# Side-chain replacements in a nanobody against a pentatricopeptide repeat protein

The target is a pentatricopeptide repeat-containing protein from Chlamydomonadales, or possibly one domain of it. The nanobody's site consists of several helices and their adjoining loops.

Target sequence: MQVTPPPQTCGRCIRAGRESRPFTTIRPVRCEPHVCRARLQADAGQSEEERISSARAEVTKRIKSHGAAGRVRDAISALASLANLGIQPDTPAATALVQACSRDMDLAQSIFDEMFGELLTPDEVSFAVLLRGYGALNPPDWPRIDATLTTMRMKYGIEPTAVSFNALLEVCCRTSDIDRGQDIIDRMAADGVEPDEFTEEVVARRRVLRSYLRKTLL

Starting nanobody: EVKLVESGGGLVQPGGSLRLSCAASGFIFMLYPMGWYRQTPGKQRDLVADIVGDGPTNYGDSVKGRFTISRDNTKNTVYLQMNSLKPEDTAVYYCARGPLRPSSSPKYWGQGTQVTVSS

Computed backbone of the complex, before any changes:
Amino acid sequence: MQVTPPPQTCGRCIRAGRESRPFTTIRPVRCEPHVCRARLQADAGQSEEERISSARAEVTKRIKSHGAAGRVRDAISALASLANLGIQPDTPAATALVQACSRDMDLAQSIFDEMFGELLTPDEVSFAVLLRGYGALNPPDWPRIDATLTTMRMKYGIEPTAVSFNALLEVCCRTSDIDRGQDIIDRMAADGVEPDEFTEEVVARRRVLRSYLRKTLL
Amino acid sequence: EVKLVESGGGLVQPGGSLRLSCAASGFIFMLYPMGWYRQTPGKQRDLVADIVGDGPTNYGDSVKGRFTISRDNTKNTVYLQMNSLKPEDTAVYYCARGPLRPSSSPKYWGQGTQVTVSS
Repeated sequence: MQVTPPPQTCGRCIRAGRESRPFTTIRPVRCEPHVCRARLQADAGQSEEERISSARAEVTKRIKSHGAAGRVRDAISALASLANLGIQPDTPAATALVQACSRDMDLAQSIFDEMFGELLTPDEVSFAVLLRGYGALNPPDWPRIDATLTTMRMKYGIEPTAVSFNALLEVCCRTSDIDRGQDIIDRMAADGVEPDEFTEEVVARRRVLRSYLRKTLL
Repeated sequence: EVKLVESGGGLVQPGGSLRLSCAASGFIFMLYPMGWYRQTPGKQRDLVADIVGDGPTNYGDSVKGRFTISRDNTKNTVYLQMNSLKPEDTAVYYCARGPLRPSSSPKYWGQGTQVTVSS
């Protein structure tokens, strides 16, 4: 158990946080004799990777919290705050931001394109967020869903697994689109994609699709 | 299609003031730090000031106390208020979108606006 040093133990270490730091540089850390520390200031030899990983995880949690509450600008600000720490966003944080913006799919798509264009590489979960977003529209934007799947496969070489198919089945179950749901299950079977632990849960509310899934894939 | 358009440069006497503006489009402005750089002939572009999304700022030593960077996230615009101008401040001033990668140089720049401080 260790204490944060009180600022007054070393008045010469007082830094005006409001004056801020260069965006592109790690802030200098002053550990001085006047900071008189038997105390347990985080050691620079403690993994820099742990500092970065912890900050990214914390920002991801904030993004998800703001997204759940519909506070989109606060979610964007949370991701942008990593720059204050000299830390690049990672794929989970960017994916969380896309999801936080999914009430406005034009914005969500713009965030996706900016974060995953040159900076980061999307994964299937990143694409599934777009699929669910377009699927939540009334009516669902099936042309955009199809375009998203094409980009996932053709540009990034990512083949759909149960993750993607579950997203599509959710749309069909929400909208009672039984015919399309059956076509999707047929496509899972044709592609050799096995259901995962969530697939039956996704179709549970639609008896016809649940039965068809069991008949076709199980 | 990132676009940065500077304005507000010109000729001014020593001790005068100018305000530079940079209108940004083609990206999610709030995500990115924004910066002002300047370049004299034969030299590399030097950081003058930058500003992160919600307000943290940084200044080059030679302009600290005289220049103020600010941004308006609702207008996608970044500003540089330049006071107490000196002949040494004569340069082409560039707006730049700061990178999200640490310690990287900016990739996107405006066309530049000339500031000349001369009696």

All structures and outcomes here are computed, and none has been checked by experiment. Numbering runs sequentially along each chain and follows no antibody scheme. Each variant is compared with the parent, the best design so far. Replaced residues always belong to the nanobody, whose binding loops are CDR1, CDR2 and CDR3.

1. Phe27 in CDR1 only grazes the target's Glu114. What does Phe27 to Leu do? The variant is expected to be a weaker binder. It has no reliable pose, so the ring may matter for supporting the loop.

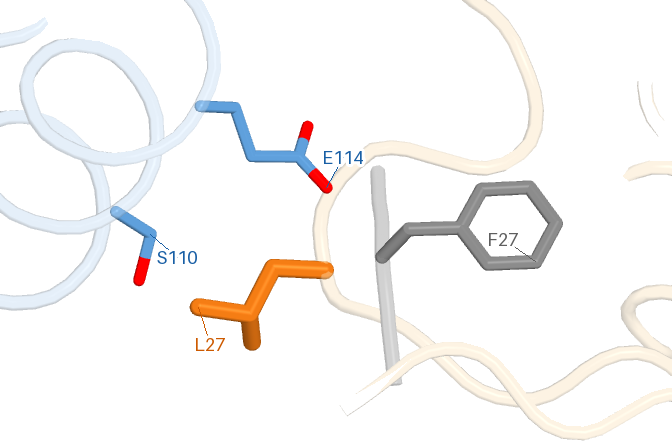
Phe27 to Leu on the parent's pose, with the old side chain gray, the new one orange, and target Ser110 and Glu114 blue. The close-ups each come from a single predicted structure, whose polar contacts are dashed; only those that persist from model to model count as bonds in the text.

2. In CDR1, Ile28 rests against target Ser110, Ile111 and Glu114, and Met30 against Ile76 and Ser77. How do Ile28 to Val and Met30 to Gly fare together? The modelled interface improves, and this variant becomes the parent. Val28 meets target Leu107, Ile111 and Glu114 and keeps a backbone hydrogen bond to Glu114, while Gly30 only brushes Ile76 and Ala80. Nanobody Arg101 gains a hydrogen bond to the backbone of target Glu118, and nanobody Pro102 leaves target Gly86. Less bulk may seat the loop better, though this variant cannot credit either replacement alone.

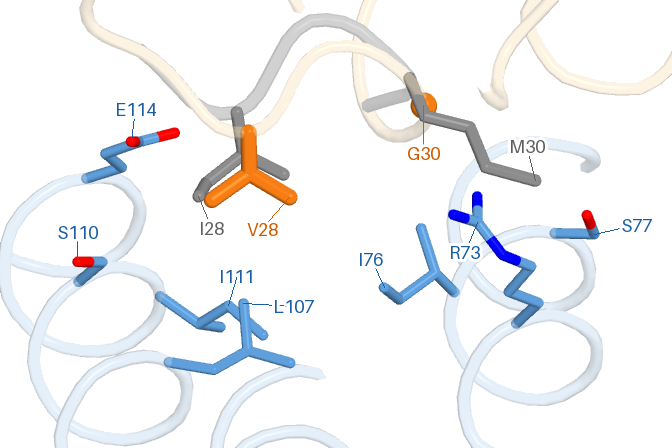
Ile28 to Val and Met30 to Gly, with target Ile76, Ser77, Leu107, Ile111 and Glu114.

3. Asp54 in CDR2 lies against target Ser81. What follows from Asp54 to Thr? The replacement is predicted to be very damaging, leaving no dependable pose. The site may need the carboxylate, or the loop may not accept a branched residue.

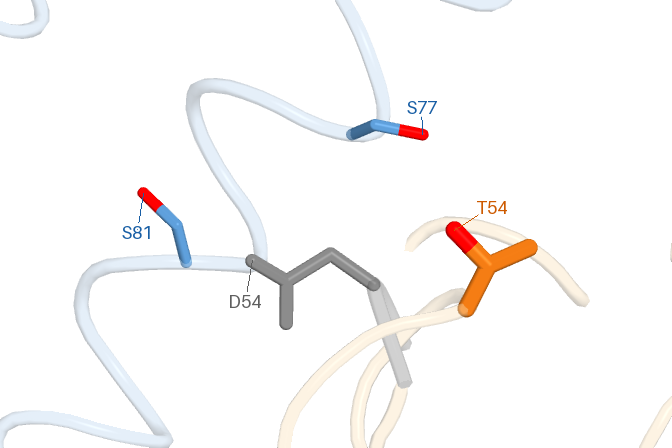
Asp54 to Thr, with target Ser77 and Ser81.

4. What happens with Pro56 to Thr, where CDR2 touches target Asn84? It is predicted to be advantageous and is carried forward. Thr56 keeps that contact, and both it and nanobody Asp54 now hydrogen-bond to Asn84. The nanobody shifts, so its Pro102 regains target Gly86 while its Pro33, Tyr37 and Asp50 leave target Phe23. The new bonds to the asparagine amide probably outweigh the lost packing.

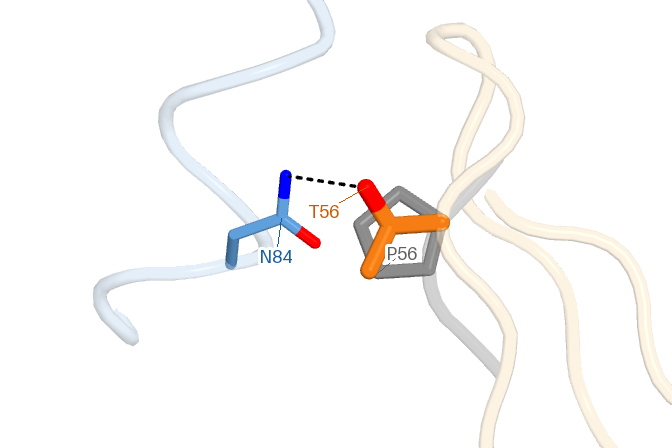
Pro56 to Thr beside target Asn84.

5. Ser105 in CDR3 has no lasting contact with the target. Does Ser105 to Thr matter? It is predicted to be tolerated, with no clear gain, and the parent stays. The pose moves, but threonine also finds no partner, which may explain the similar result.

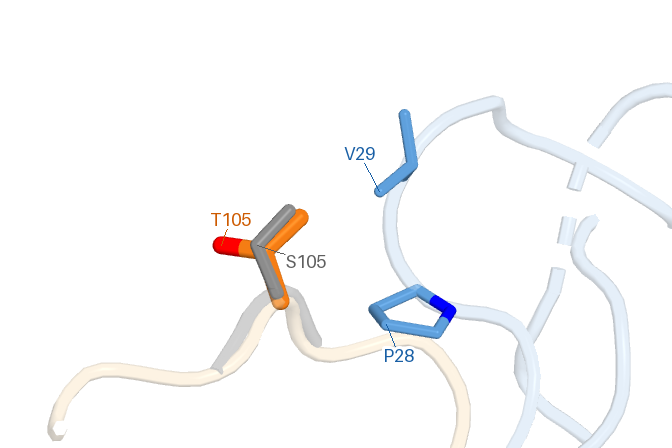
Ser105 to Thr near target Pro28 and Val29, with the parent laid onto the new pose.

6. Val28 sits among target Leu107, Ser110, Ile111 and Glu114. How does Val28 to Phe fare? A much weaker binder is expected. No convincing pose emerges, probably because the ring is too large for this patch of helix.

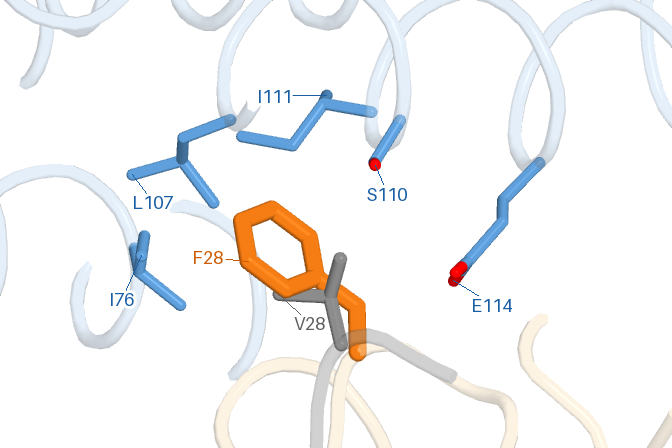
Val28 to Phe on the parent's pose, with target Ile76, Leu107, Ser110, Ile111 and Glu114.

7. What about Val28 to Ile, which returns the starting residue to that same patch? This is predicted to be severely damaging, and the nanobody cannot be placed reliably. Isoleucine does dock in the starting design, but in this parent even one extra carbon appears to spoil the fit.

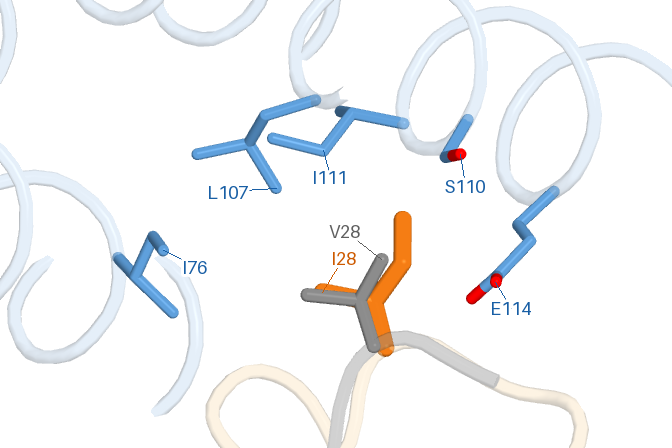
Val28 to Ile on the parent's pose, with target Ile76, Leu107, Ser110, Ile111 and Glu114.

8. Gly26 in CDR1 makes no consistent target contact. What is the effect of Gly26 to Tyr? The modelled interface deteriorates sharply, with no trustworthy pose. Contacts do not explain this, though the loop may need a backbone shape that glycine allows.

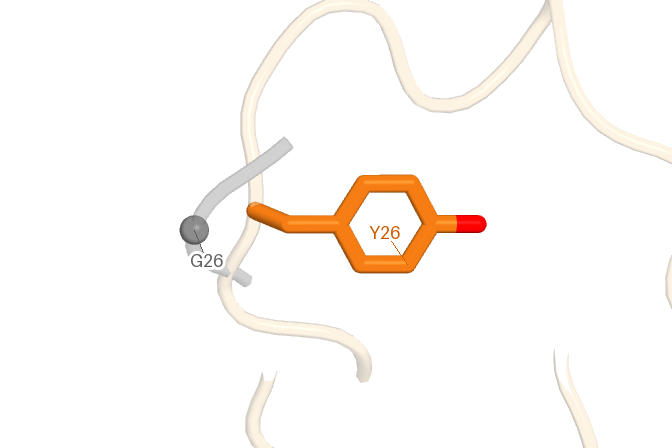
Gly26 to Tyr on the parent's pose, with no target residue close enough to draw.

9. Pro102 in CDR3 lies along target Gly86, Ile87 and Gln88. What does Pro102 to Arg bring? The variant is expected to be a weaker binder. The pose changes and arginine only skims Gln88, suggesting that the compact, rigid proline suits this target loop better.

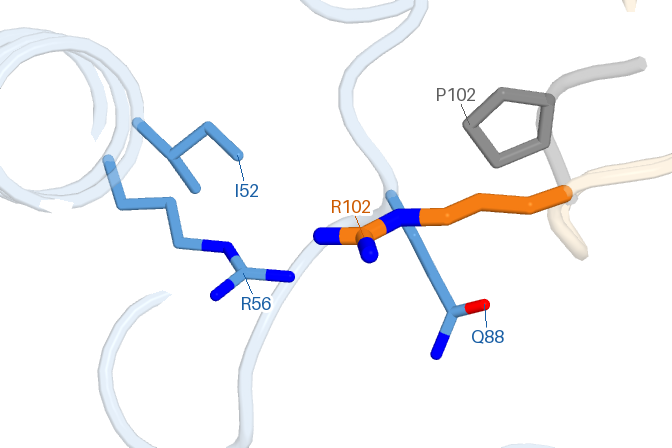
Pro102 to Arg with target Ile52, Arg56 and Gln88, the parent laid onto the new pose.

10. Tyr32 in CDR1 hydrogen-bonds to target Glu114. How does Tyr32 to Lys turn out? It is predicted to be highly damaging, and no reliable pose remains. Lysine could in principle pair with glutamate, so the ring and its placement of the hydroxyl probably matter more than charge.

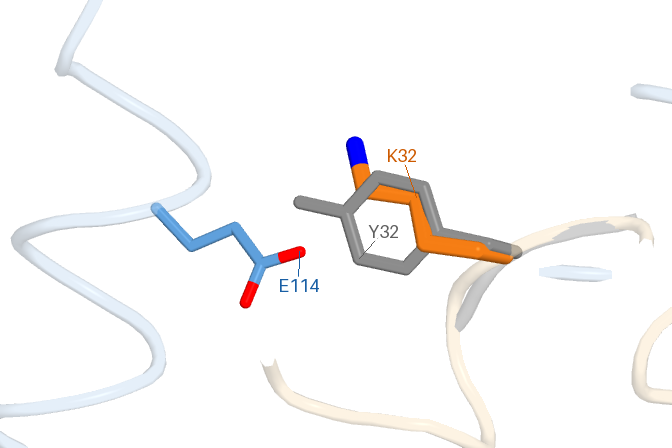
Tyr32 to Lys beside target Glu114.

11. What comes of Pro102 to Phe, where proline meets target Gly86, Ile87 and Gln88? The modelled interface deteriorates. The nanobody moves and phenylalanine holds no steady contact. As with arginine, a larger side chain seems a poor substitute for proline's shape.

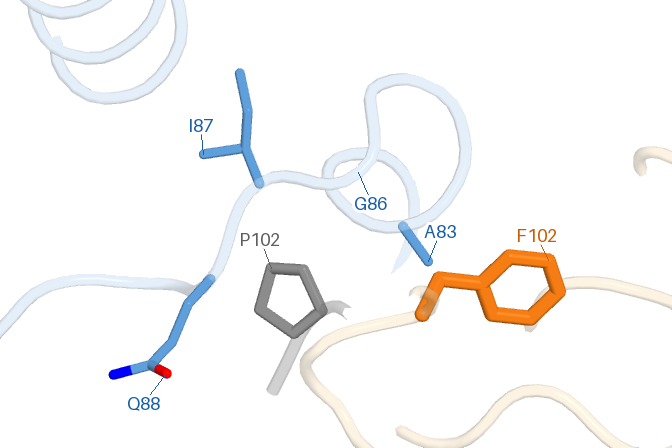
Pro102 to Phe, with target Ala83, Gly86, Ile87 and Gln88.

12. Val52 in CDR2 nestles against target Ala83 and Asn84. How does Val52 to Leu compare? It is expected to give a far weaker binder. Leucine keeps Asn84 but loses Ala83, perhaps because it is too long to settle against the helix.

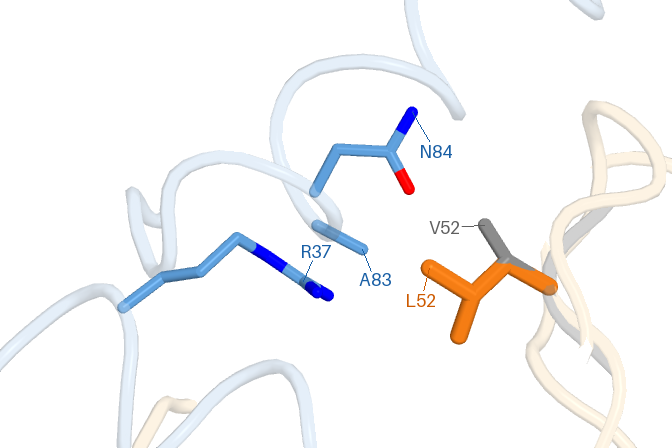
Val52 to Leu with target Arg37, Ala83 and Asn84, the parent laid onto the new pose.

13. What if Val52 to Asn puts a polar group against the same target pair? The replacement is predicted to be damaging. In a shifted pose, Asn52 hydrogen-bonds to target Asn84 and the backbone of Ala80, but these bonds apparently do not repay the loss of valine's packing.

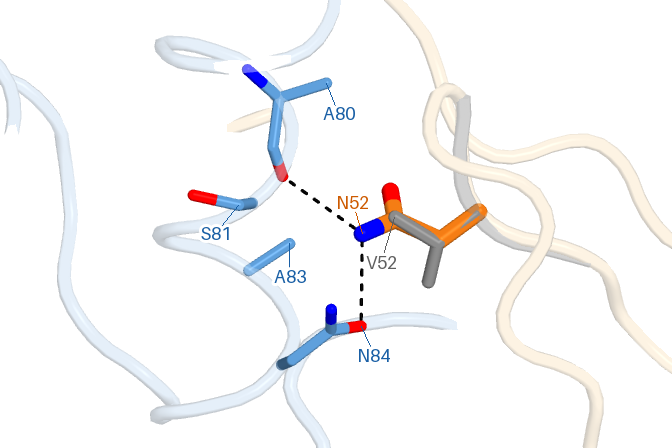
Val52 to Asn with target Ala80, Ser81, Ala83 and Asn84, the parent laid onto the new pose.

14. Gly26 has no steady partner on the target, so what does Gly26 to Gln do? A much weaker binder is expected, with no dependable pose. Contacts again offer no reason, but similar results from two unlike side chains point to a need for glycine.

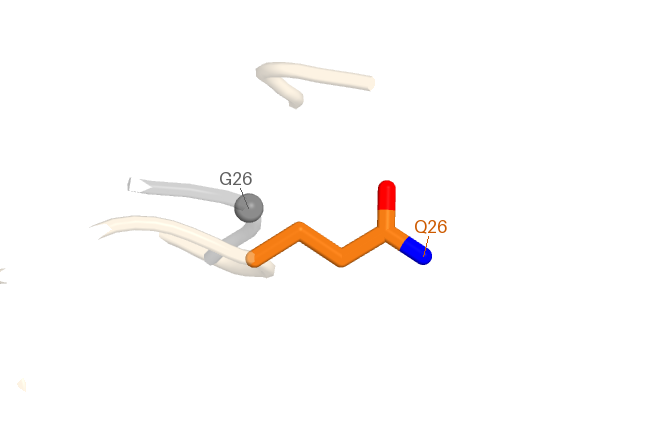
Gly26 to Gln on the parent's pose, with no target residue close enough to draw.

15. Val28 touches target Leu107, Ser110, Ile111 and Glu114, and Val52 touches Ala83 and Asn84. What results from combining Val28 to Ile with Val52 to Asn? The modelled interface deteriorates greatly. Ile28 loses Leu107 and Glu114, including the backbone hydrogen bond. Asn52 bonds to Asn84 and the backbone of target Ala80, and nanobody Tyr32 gains packing against Glu114. Each replacement is unfavorable alone, and neither seems to compensate for the other.

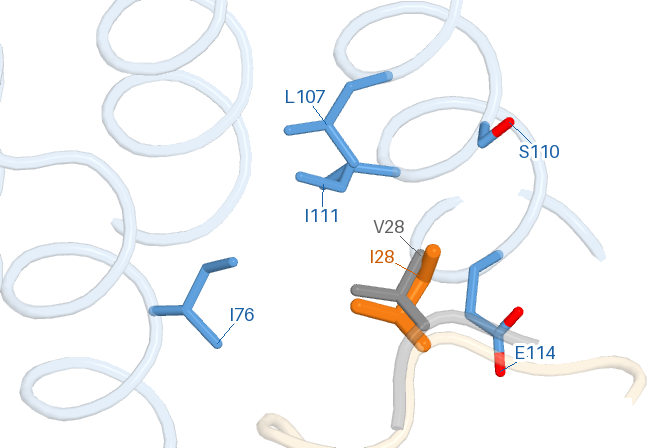
Val28 to Ile, with target Ile76, Leu107, Ser110, Ile111 and Glu114.

16. What happens when Val52 to Gly removes the side chain facing target Ala83 and Asn84? The variant is expected to be a weaker binder. The pose shifts and glycine scarcely reaches Asn84, consistent with a need for valine's nonpolar bulk.

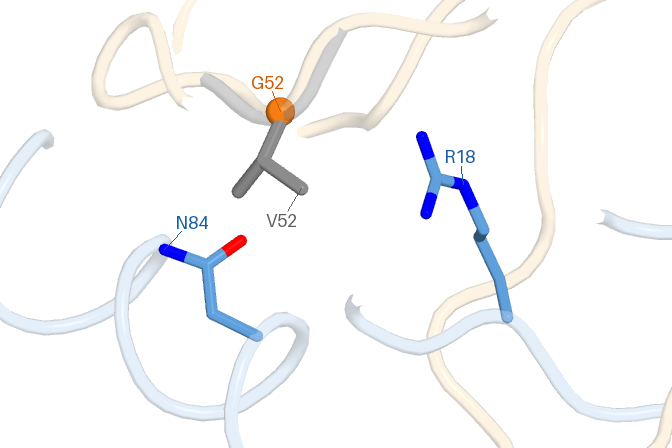
Val52 to Gly with target Arg18 and Asn84, the parent laid onto the new pose.

17. Pro99 in CDR3 has no persistent target contact in the parent. What does Pro99 to Thr change? The modelled interface improves, and the replacement is kept. Thr99 has no steady partner either, but the pose adjusts and nanobody Leu100 gains contact with target Pro89. The benefit is probably indirect, through a less constrained loop.

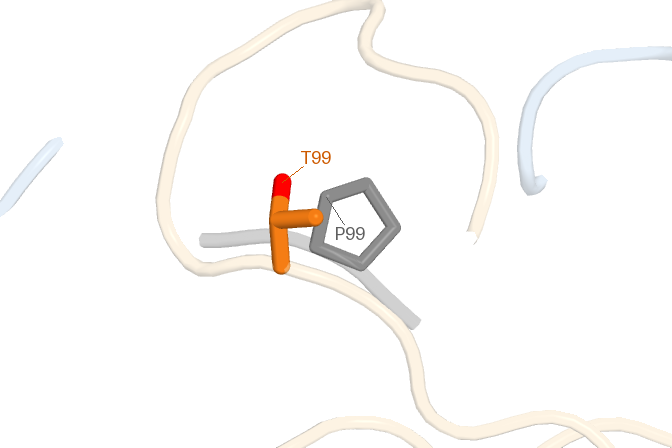
Pro99 to Thr with the parent laid onto the new pose, and no target residue close enough to draw.

The best design overall is variant 17, which carries Ile28 to Val, Met30 to Gly, Pro56 to Thr and Pro99 to Thr. Its interface is modelled with confidence, and it is expected to be a far stronger binder than the start.

Final nanobody: EVKLVESGGGLVQPGGSLRLSCAASGFVFGLYPMGWYRQTPGKQRDLVADIVGDGTTNYGDSVKGRFTISRDNTKNTVYLQMNSLKPEDTAVYYCARGTLRPSSSPKYWGQGTQVTVSS

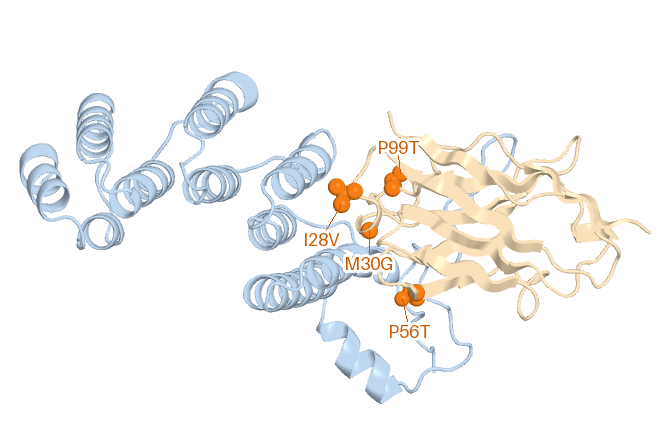
The final complex, with the target pale blue, the nanobody pale orange and side chains that differ from the start as orange spheres.

In CDR1, the predictions favor a small branched valine at position 28, against target Leu107, Ser110, Ile111 and Glu114, and a tyrosine at 32 that hydrogen-bonds to Glu114. Nanobody Leu31 covers target Ile76 and Leu79, and framework Thr74 meets target Arg73, though no variant tests either.

In CDR2, they favor compact, nonpolar Val52 against target Ala83 and Asn84, with the short polar Asp54 and Thr56 bonding to Asn84. In CDR3, they favor threonine over proline at 99 and a rigid Pro102 against target Gly86 and Gln88. Between these, Leu100 lies on target Pro89, Met115 and Leu119, while Arg101 reaches target Leu119 and the backbone of Glu118.

The predictions argue against enlarging nanobody position 28, making 52 longer, polar or bare, and putting large side chains at 102. They also disfavor lysine at 32, threonine at 54, and disturbing Gly26 or Phe27, which appear to matter despite having little or no contact with the target.